A surface that mixes exposed hydrocarbon with charged groups poses a double problem: a binder must cover the nonpolar parts without stripping water from charges it cannot partner. The surface here belongs to an N-acetyltransferase from Lactiplantibacillus, and the binder is an antibody Fv. All structures and outcomes are computed, and no effect on binding has been tested by experiment.

Target sequence: MVKSMEFTREAHRFYFNDETGKLAGEITFPAINDDQTWVIEHTFVRDDYGHQGIAGQLTRAVIEAARAEGKHIQPLCTYAKAYFDRHPEAADVLVTSSQSKE

Starting design: VH: EVQLQESGPGLVKPSETLSLTCTVSGDSITKYDQNWIRQPPGRALEWMGYISYRGSTEYSLSLRSRITISRDTSKNQYSLRLSSVTAADTAMYYCALYDRSSLAIDYWGQGTTVTVSS VL: DIVLTQSPSSLSASVGDRVTITCRASESNSNSNSDSLHWFQQKPGKAPKLLIYLVFFLQSGVPSRFSGSGSGTDFTLTISSLQPEDFATYYCQQRSGNTWTFGQGTKLEIK

The two are predicted to dock like this:
């Protein structure tokens, strides 16, 4: 059973806290290329929240925000890279080599 | 402006523990991953390890059994300990910060030389 | 851990020359398809200076004669018109998972 999470958004970060207010998961996506590209640099889900699909939900939140804001994504962290390999339907937001070169 | 300064003994005897401290000014170390990198004379740079912005550590495979990186956030300092040193550990030692917003290790200290000799 | 092999290990060139330095990773980041390859310049007696990050992007203040290219396991640093201040040793660096690795370096000497 996968629970739909609601994440708190900062400019280049989604996160959520546990019931005691301590960080339980986050994804960071600093901007490069004159703010045209978000780099998914770090994905974290605390062990007691593991195996619940939360890292995938964090990644999808970044993809949907990038679509809405006209950004491209360069996956850097291991989870994000694997996510895009498994989800070719998300390829519309990926940085292309011509965009990176320019 | 972020500035880093390495400090510690320049001479360490074989089999003893090398210990260095990096003092950071201009920003909090907790915004960065705090790295140690060394360079033996005339040789390549070698990444040794870091303590992350969250306080977790990662070490290079070759040094993992001998290295400890720790920090004191109240003093804005982090430290390197390398046990059981030999002459092969003679090097210039750099502290350096990984900045998530620039996505690279782009703040470096001047370096300090440590010689391992009887 | 990934091993980065640079070619050549050293070279001599004249002011105005186009210089190309390569970096080859021992394996692709198979758990990651990230192109997390960076280039540093180090002058004698100085700490390394970041030139290019994420294969392509120039660090602030780096002259436009420097450029990077590549993907997968093969990466290139190019200096389009060599200047006297470009005499240095150049290192590639790659992030793999949570660890970092440097190449062995390429020493560039001016004829």
């Amino acid at each position: 059973m996968v629970k739909s999470m609601e994440f708190t958004r900062e400019a280049h970060r989604f996160y959520f806290n546990d019931e005691t207010g301590k960080l339980a998961g986050e994804i960071t996506f600093p901007a490069i290329n004159d703010d045209q590209t978000w780099v998914i640099e770090h994905t974290f889900v605390r062990d007691d929240y593991g195996h619940q699909g939360i890292a995938g939900q964090l990644t999808r939140a970044v993809i949907e925000a990038a679509r809405a804001e006209g950004k491209h994504i360069q996956p850097l962290c291991t989870y994000a890279k694997a996510y895009f390999d498994r989800h070719p339907e998300a390829a519309d937001v990926l940085v292309t080599s011509s965009q990176s070169k320019e | 402006e972020v500035q880093l300064q390495e400090s510690g003994p320049g001479l360490v005897k074989p089999s003893e523990t090398l210990s260095l401290t990096c003092t950071v000014s201009g920003d909090s170390i907790t915004k960065y991953d705090q790295n140690w990198i060394r360079q033996p004379p005339g040789r390549a740079l070698e990444w040794m390890g870091y303590i992350s912005y969250r306080g977790s550590t990662e070490y290079s495979l070759s040094l993992r059994s001998r290295i400890t990186i720790s920090r004191d956030t109240s003093k804005n300092q982090y430290s390197l300990r390398l046990s059981s040193v030999t002459a092969a550990d003679t090097a210039m030692y750099y502290c350096a910060l990984y900045d998530r917003s620039s996505l690279a290790i782009d703040y470096w200290g001047q370096g300090t030389t440590v010689t391992v000799s009887s | 851990d990934i091993v980065l092999t640079q070619s050549p290990s050293s070279l001599s060139a004249s002011v105005g020359d186009r210089v190309t330095i390569t970096c080859r990773a021992s394996e692709s980041n198979s758990n990651s398809n990230s192109d997390s390859l960076h280039w540093f310049q180090q002058k004698p007696g100085k700490a390394p200076k970041l030139l290019i990050y994420l294969v392509f992007f120039l660090q602030s203040g780096v002259p436009s004669r420097f450029s990077g290219s590549g993907s997968g396991t093969d990466f290139t640093l190019t200096i389009s018109s060599l200047q006297p201040e470009d005499f240095a040793t150049y290192y590639c660096q790659q992030r793999s998972g949570n660890t970092w690795t440097f190449g062995q370096g390429t020493k560039l000497e001016i004829k």

Numbering runs sequentially along each chain. Binder residues are marked heavy or light, and the residues they contact are the target's. Initially, heavy Y98, R100 and L103 and light R95 surround target E41, on a strand. Heavy Y53 and R54 reach E26, H42 and F44, while light F56 and F57 rest on S100 and I32. Each round modifies the incumbent, the best design so far.

## Round 1: light 31

Light N31D adds negative charge to a CDR-L1 residue that grazes target K81. The predicted effect is neutral, and the incumbent stays. The aspartate makes no lasting contact, so the nearby lysine yields no salt bridge.

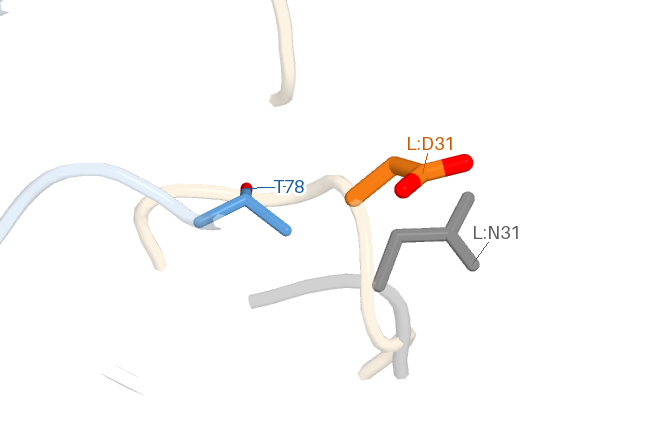
Light N31D near target T78, with the old binder overlaid on the new pose; old side chains are gray, new ones orange and target residues blue. Each close-up shows one of several predicted models, with close polar atoms joined by dashes; the description keeps to bonds found in a majority of the models.

## Round 2: light 29 and 56

Light N29D alters a CDR-L1 residue without steady contacts, and light F56N removes a CDR-L2 ring lying against target S100. The predicted effect is negligible, and neither is kept. Neither new residue engages the target, though light L54 gains packing on I32. The ring appears dispensable here.

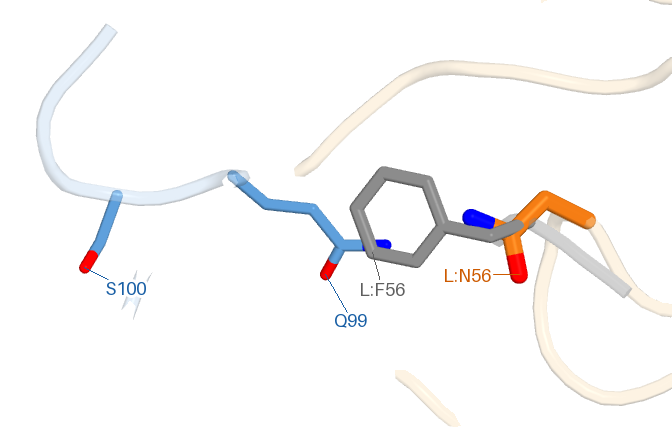
Light F56N with target Q99 and S100.

## Round 3: heavy 103 and light 31

Heavy L103A shortens a CDR-H3 leucine covering target P30, V39 and E41, while light N31L replaces the asparagine beside K81. The predicted effect is negative, so both are dropped. In a different pose, the alanine misses V39 and light L31 forms a backbone hydrogen bond with V45. Lost nonpolar coverage is a plausible cause, though not an isolated one.

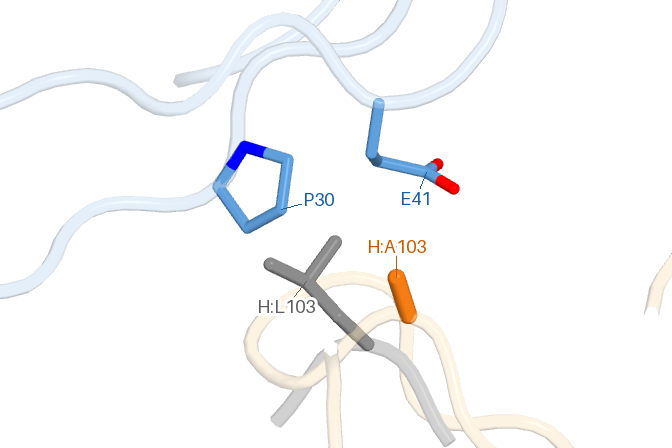
Heavy L103A with target P30 and E41, the old binder overlaid on the new pose.

## Round 4: heavy 98 and light 56

Heavy Y98H replaces a tyrosine that packs against and hydrogen-bonds to target E41, and light F56W enlarges the ring on S100. The pair has a negative predicted effect and is discarded. No reliable pose emerges, so contacts cannot show whether the shorter histidine or the bulkier tryptophan is responsible.

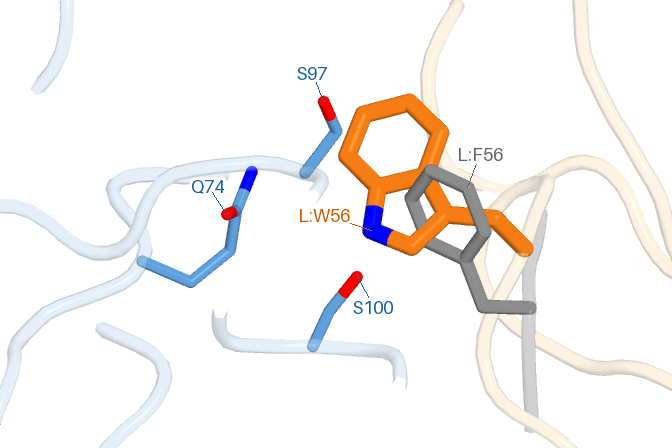
Light F56W with target Q74, S97 and S100.

## Round 5: heavy 99, 102 and 103

Heavy D99S and S102T change residues without steady contacts, and heavy L103F puts a ring in place of the leucine on target P30, V39 and E41. The predicted effect is positive, and all three enter the incumbent. The phenylalanine keeps those partners and adds I32 and L76, suggesting that its broad face suits this largely nonpolar patch, although the credit may be shared. The pose shifts: heavy Y53 and R54 release E26, H42 and F44, while light S34, Y53 and F56 gain K81, I32 and S97, respectively.

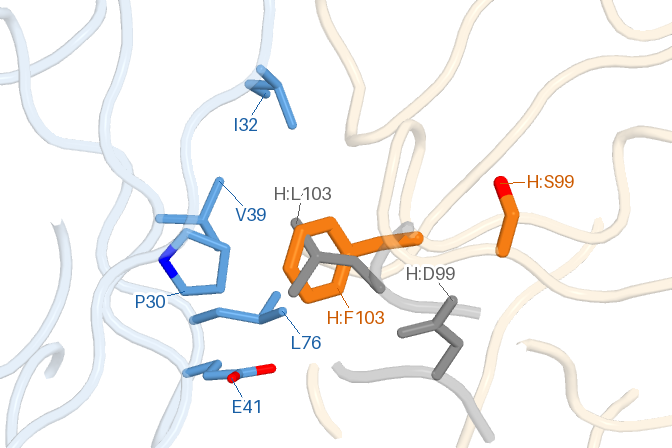
Heavy L103F and D99S with target P30, I32, V39, E41 and L76.

## Round 6: heavy 103 and light 35

Heavy F103V shrinks the ring on that patch, and light D35N neutralizes an aspartate salt-bridged to target K81. Here the predicted effect is negative, leaving the incumbent in place. The valine reaches only E41, the asparagine merely brushes Q74 and L76, and the pose shifts to restore the heavy-chain contacts with E26, H42 and F44. Lost packing and lost charge pairing could each contribute.

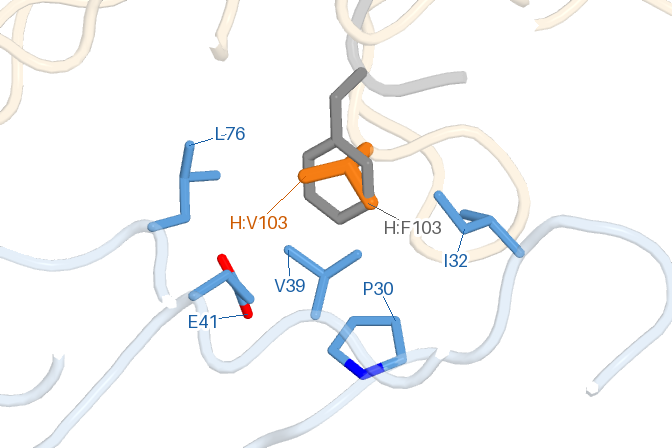
Heavy F103V with target P30, I32, V39, E41 and L76.

## Round 7: light 54

Light L54T replaces a CDR-L2 leucine that packs against target V39 and shares a backbone hydrogen bond with Q74. The predicted effect is strongly negative, and the leucine stays. The complex cannot be modeled with confidence. Threonine, shorter, polar and branched near the backbone, may fit poorly against these strands or disturb its own loop.

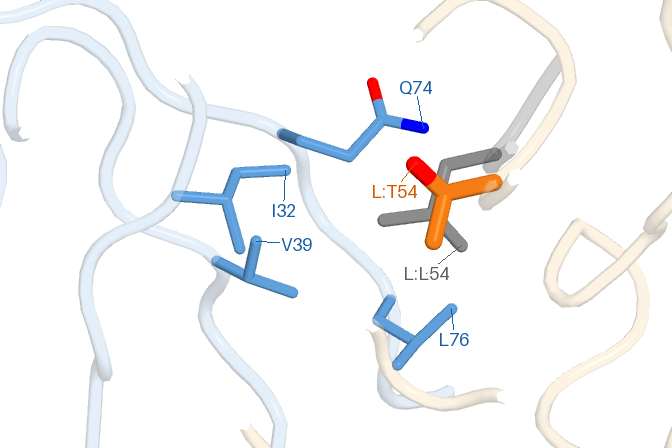
Light L54T with target I32, V39, Q74 and L76.

## Round 8: heavy 100, light 30 and 36

Heavy R100A removes an arginine salt-bridged to target E41, while light S30G and S36A change serines that skim T78 and L76. Together they have a neutral predicted effect and are not adopted. Heavy A100 loses contact, and the other two remain marginal. The arginine's bridge may barely repay the cost of shedding water, unless the other substitutions mask its loss.

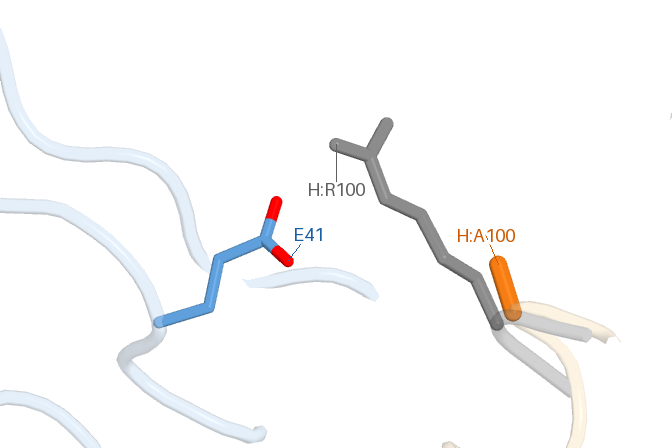
Heavy R100A with target E41.

## Round 9: light 30 and 56

Light S30G again removes the serine near target T78, now alongside light F56M, whose ring lies on T96 and S97. A positive predicted effect makes this the incumbent. The glycine has no steady partner, but the methionine packs against V95 and S100, with a backbone hydrogen bond to the latter. Light Y53 gains a hydrogen bond to the N33 backbone, and light S34 loses its bond to K81. Flexible methionine may fit the target's tail better than a ring, though it is not tested alone.

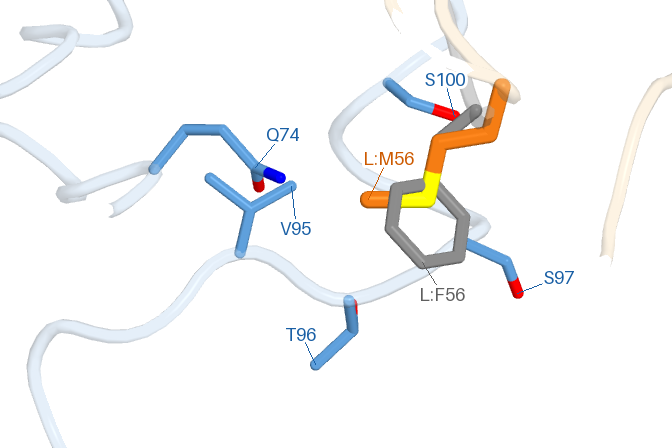
Light F56M with target Q74, V95, T96, S97 and S100.

## Round 10: heavy 103

Heavy F103W enlarges the ring covering target P30, I32, V39, E41 and L76. Its predicted effect is negative, so phenylalanine remains. Tryptophan keeps every partner and adds a hydrogen bond to E41, but light Y53 loses its bond to N33. The extra bulk may unsettle neighboring contacts.

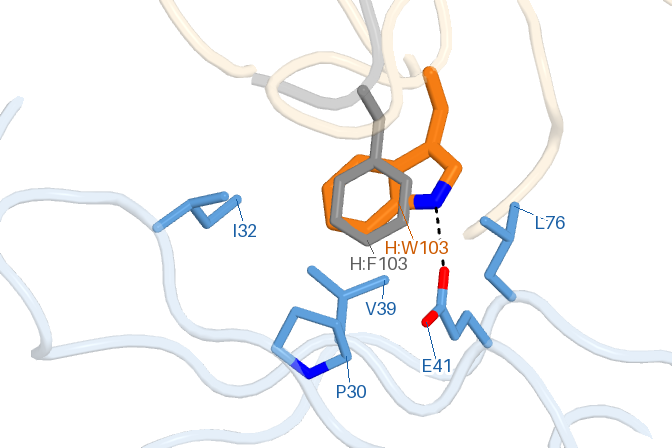
Heavy F103W with target P30, I32, V39, E41 and L76.

## Round 11: light 31

Light N31D returns, with the asparagine now grazing target T78. The predicted effect is again neutral, and the incumbent holds. The aspartate likewise only grazes T78, apparently leaving its charge unpaired.

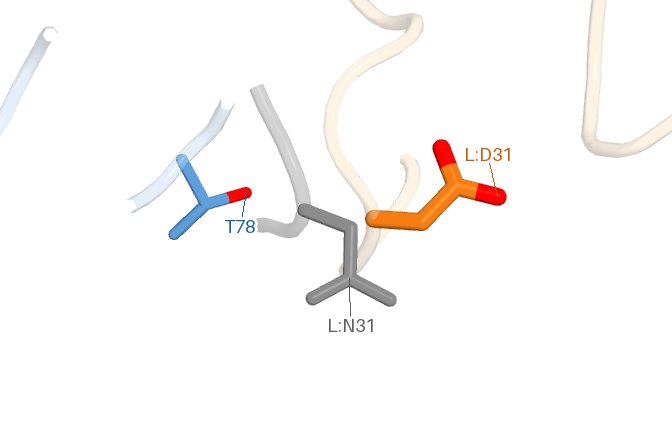
Light N31D with target T78.

## Round 12: light 32 and 57

Light S32Y adds a ring where serine has no steady contact, and light F57G removes one touching target I32, N33, T37, Q74, V95 and S100. The predicted effect is sharply negative, and both are rejected. No dependable pose results. Deleting so well-connected a side chain is a likely cause, but the tyrosine could also crowd the interface.

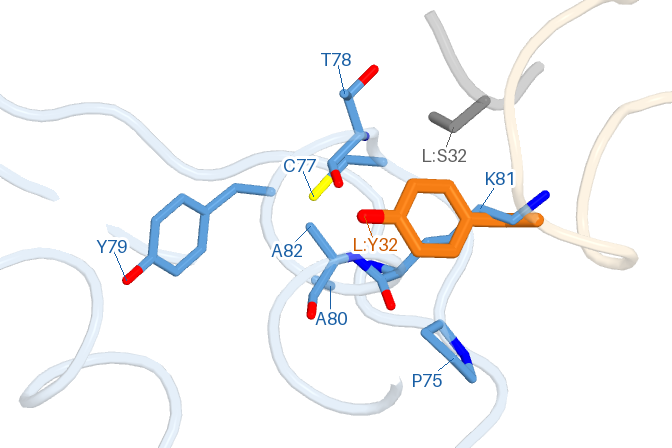
Light S32Y, overlaid on the earlier design's pose, with target P75 and C77 through A82.

## Round 13: light 31 and 36

Light N31D, at the asparagine near target T78, is paired with light S36Q, which lengthens a serine barely reaching L76. This combination has a positive predicted effect and is carried forward. The glutamine packs against L76, and the aspartate gains a backbone hydrogen bond with K81. Since light N31D alone is neutral, the gain probably comes from glutamine's longer reach or from the two together.

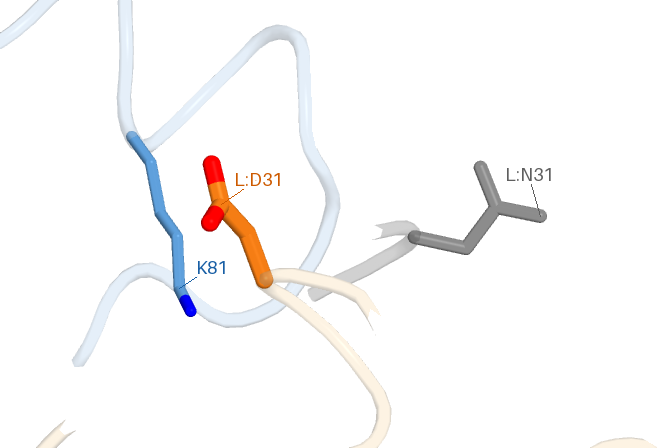
Light N31D with target K81, the old binder overlaid on the new pose.

## Round 14: heavy 102 and 103, light 31

Heavy T102D charges a residue brushing target I32, heavy F103Y adds a hydroxyl to the ring on the nonpolar patch, and light D31F replaces the aspartate bonded to K81. The predicted effect is strongly negative, and none survives. The pose shifts: heavy D102 makes no contact, heavy Y103 hydrogen-bonds to E41 but leaves P30, light F31 meets D85, and light M56 slides from S100 to S97 and S98. Added polarity around the patch may be costly, though the causes cannot be separated.

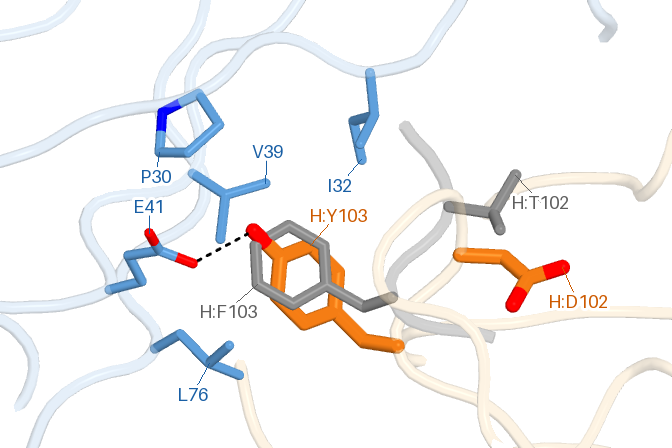
Heavy F103Y and T102D with target P30, I32, V39, E41 and L76.

## Round 15: heavy 101 and 102

Heavy S101M and T102P alter CDR-H3 residues that skim target I32, the serine also skimming A31. A large negative predicted effect rules the pair out. The methionine only grazes A31, and the proline has no steady contact. Such small contact changes explain little; proline may distort the loop that presents heavy F103.

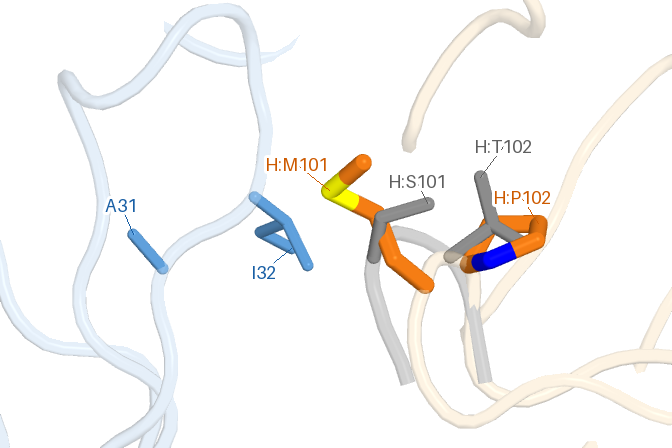
Heavy S101M and T102P with target A31 and I32.

## Round 16: heavy 100

Heavy R100K exchanges cations where arginine packs on target P30 and forms a salt bridge with E41. The predicted effect is positive, and lysine joins the incumbent. It keeps the bridge and now packs against E41 itself. Given that alanine is tolerated in round 8, the benefit probably reflects lysine's slimmer fit more than charge alone.

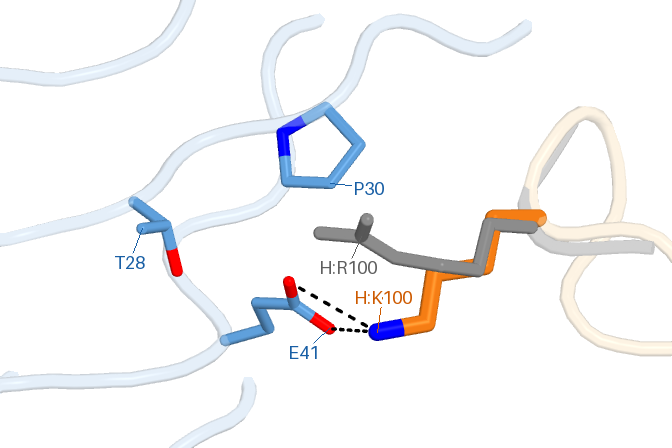
Heavy R100K with target T28, P30 and E41.

## Round 17: light 35, 54 and 57

Light D35Q neutralizes the partner of target K81, light L54I reshapes a leucine now only brushing I32 and V39, and light F57T removes the ring between I32 and V95. The predicted effect is heavily negative, and the incumbent stands. No trustworthy pose is found. Each position also features in an earlier setback, so any could be responsible.

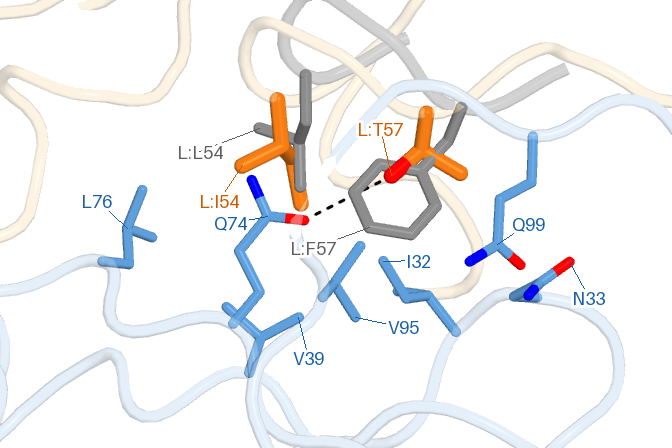
Light F57T and L54I with target I32, N33, V39, Q74, L76, V95 and Q99.

## Round 18: light 60

Light S60R places a cation at a CDR-L2 position without steady contacts. The predicted effect is neutral, and serine is retained. The arginine forms a salt bridge with target D34, but such a peripheral pair probably gains little over hydration.

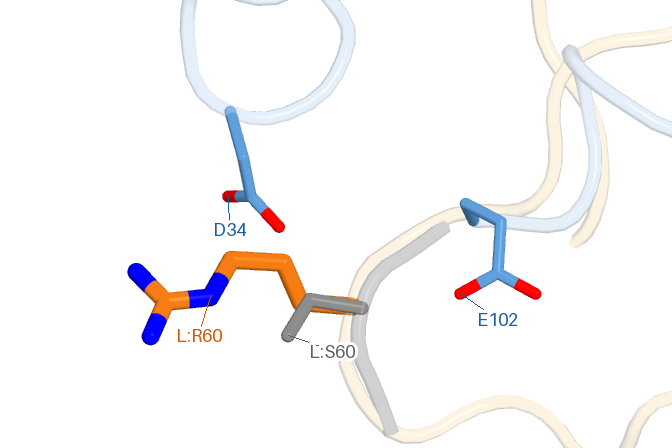
Light S60R with target D34 and E102.

## What the target asks of a binder

The best design is that of round 16, carrying heavy D99S, R100K, S102T and L103F and light S30G, N31D, S36Q and F56M. It is predicted to be far better than the start, with a confidently modeled interface.

Final design: VH: EVQLQESGPGLVKPSETLSLTCTVSGDSITKYDQNWIRQPPGRALEWMGYISYRGSTEYSLSLRSRITISRDTSKNQYSLRLSSVTAADTAMYYCALYSKSTFAIDYWGQGTTVTVSS VL: DIVLTQSPSSLSASVGDRVTITCRASESNGDSNSDQLHWFQQKPGKAPKLLIYLVMFLQSGVPSRFSGSGSGTDFTLTISSLQPEDFATYYCQQRSGNTWTFGQGTKLEIK

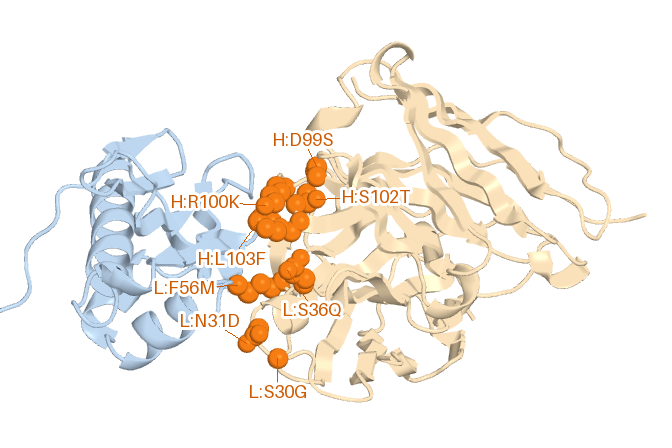
The final complex, with the target pale blue, the binder pale orange and side chains that differ from the start as orange spheres.

The predictions favor two aromatic anchors: phenylalanine at heavy 103 across target P30, I32, V39, E41 and L76, and another at light 57 between I32 and V95. Around them, they favor leucine at light 54, tyrosine at light 53 against I32 and N33, flexible methionine at light 56 on V95 and S100, and glutamine at light 36 reaching L76. The favored charge pairs are heavy K100 with target E41 and light D35 with target K81, supported by a backbone bond from light D31.

They disfavor tryptophan at heavy 103 and threonine at light 54. With less certainty, because the substitutions come in groups, they also disfavor shrinking either anchor, tyrosine at heavy 103, neutralizing light 35, and proline or aspartate at heavy 102. An extra hydrogen bond or peripheral salt bridge does not by itself improve predicted binding; close fit appears to matter more.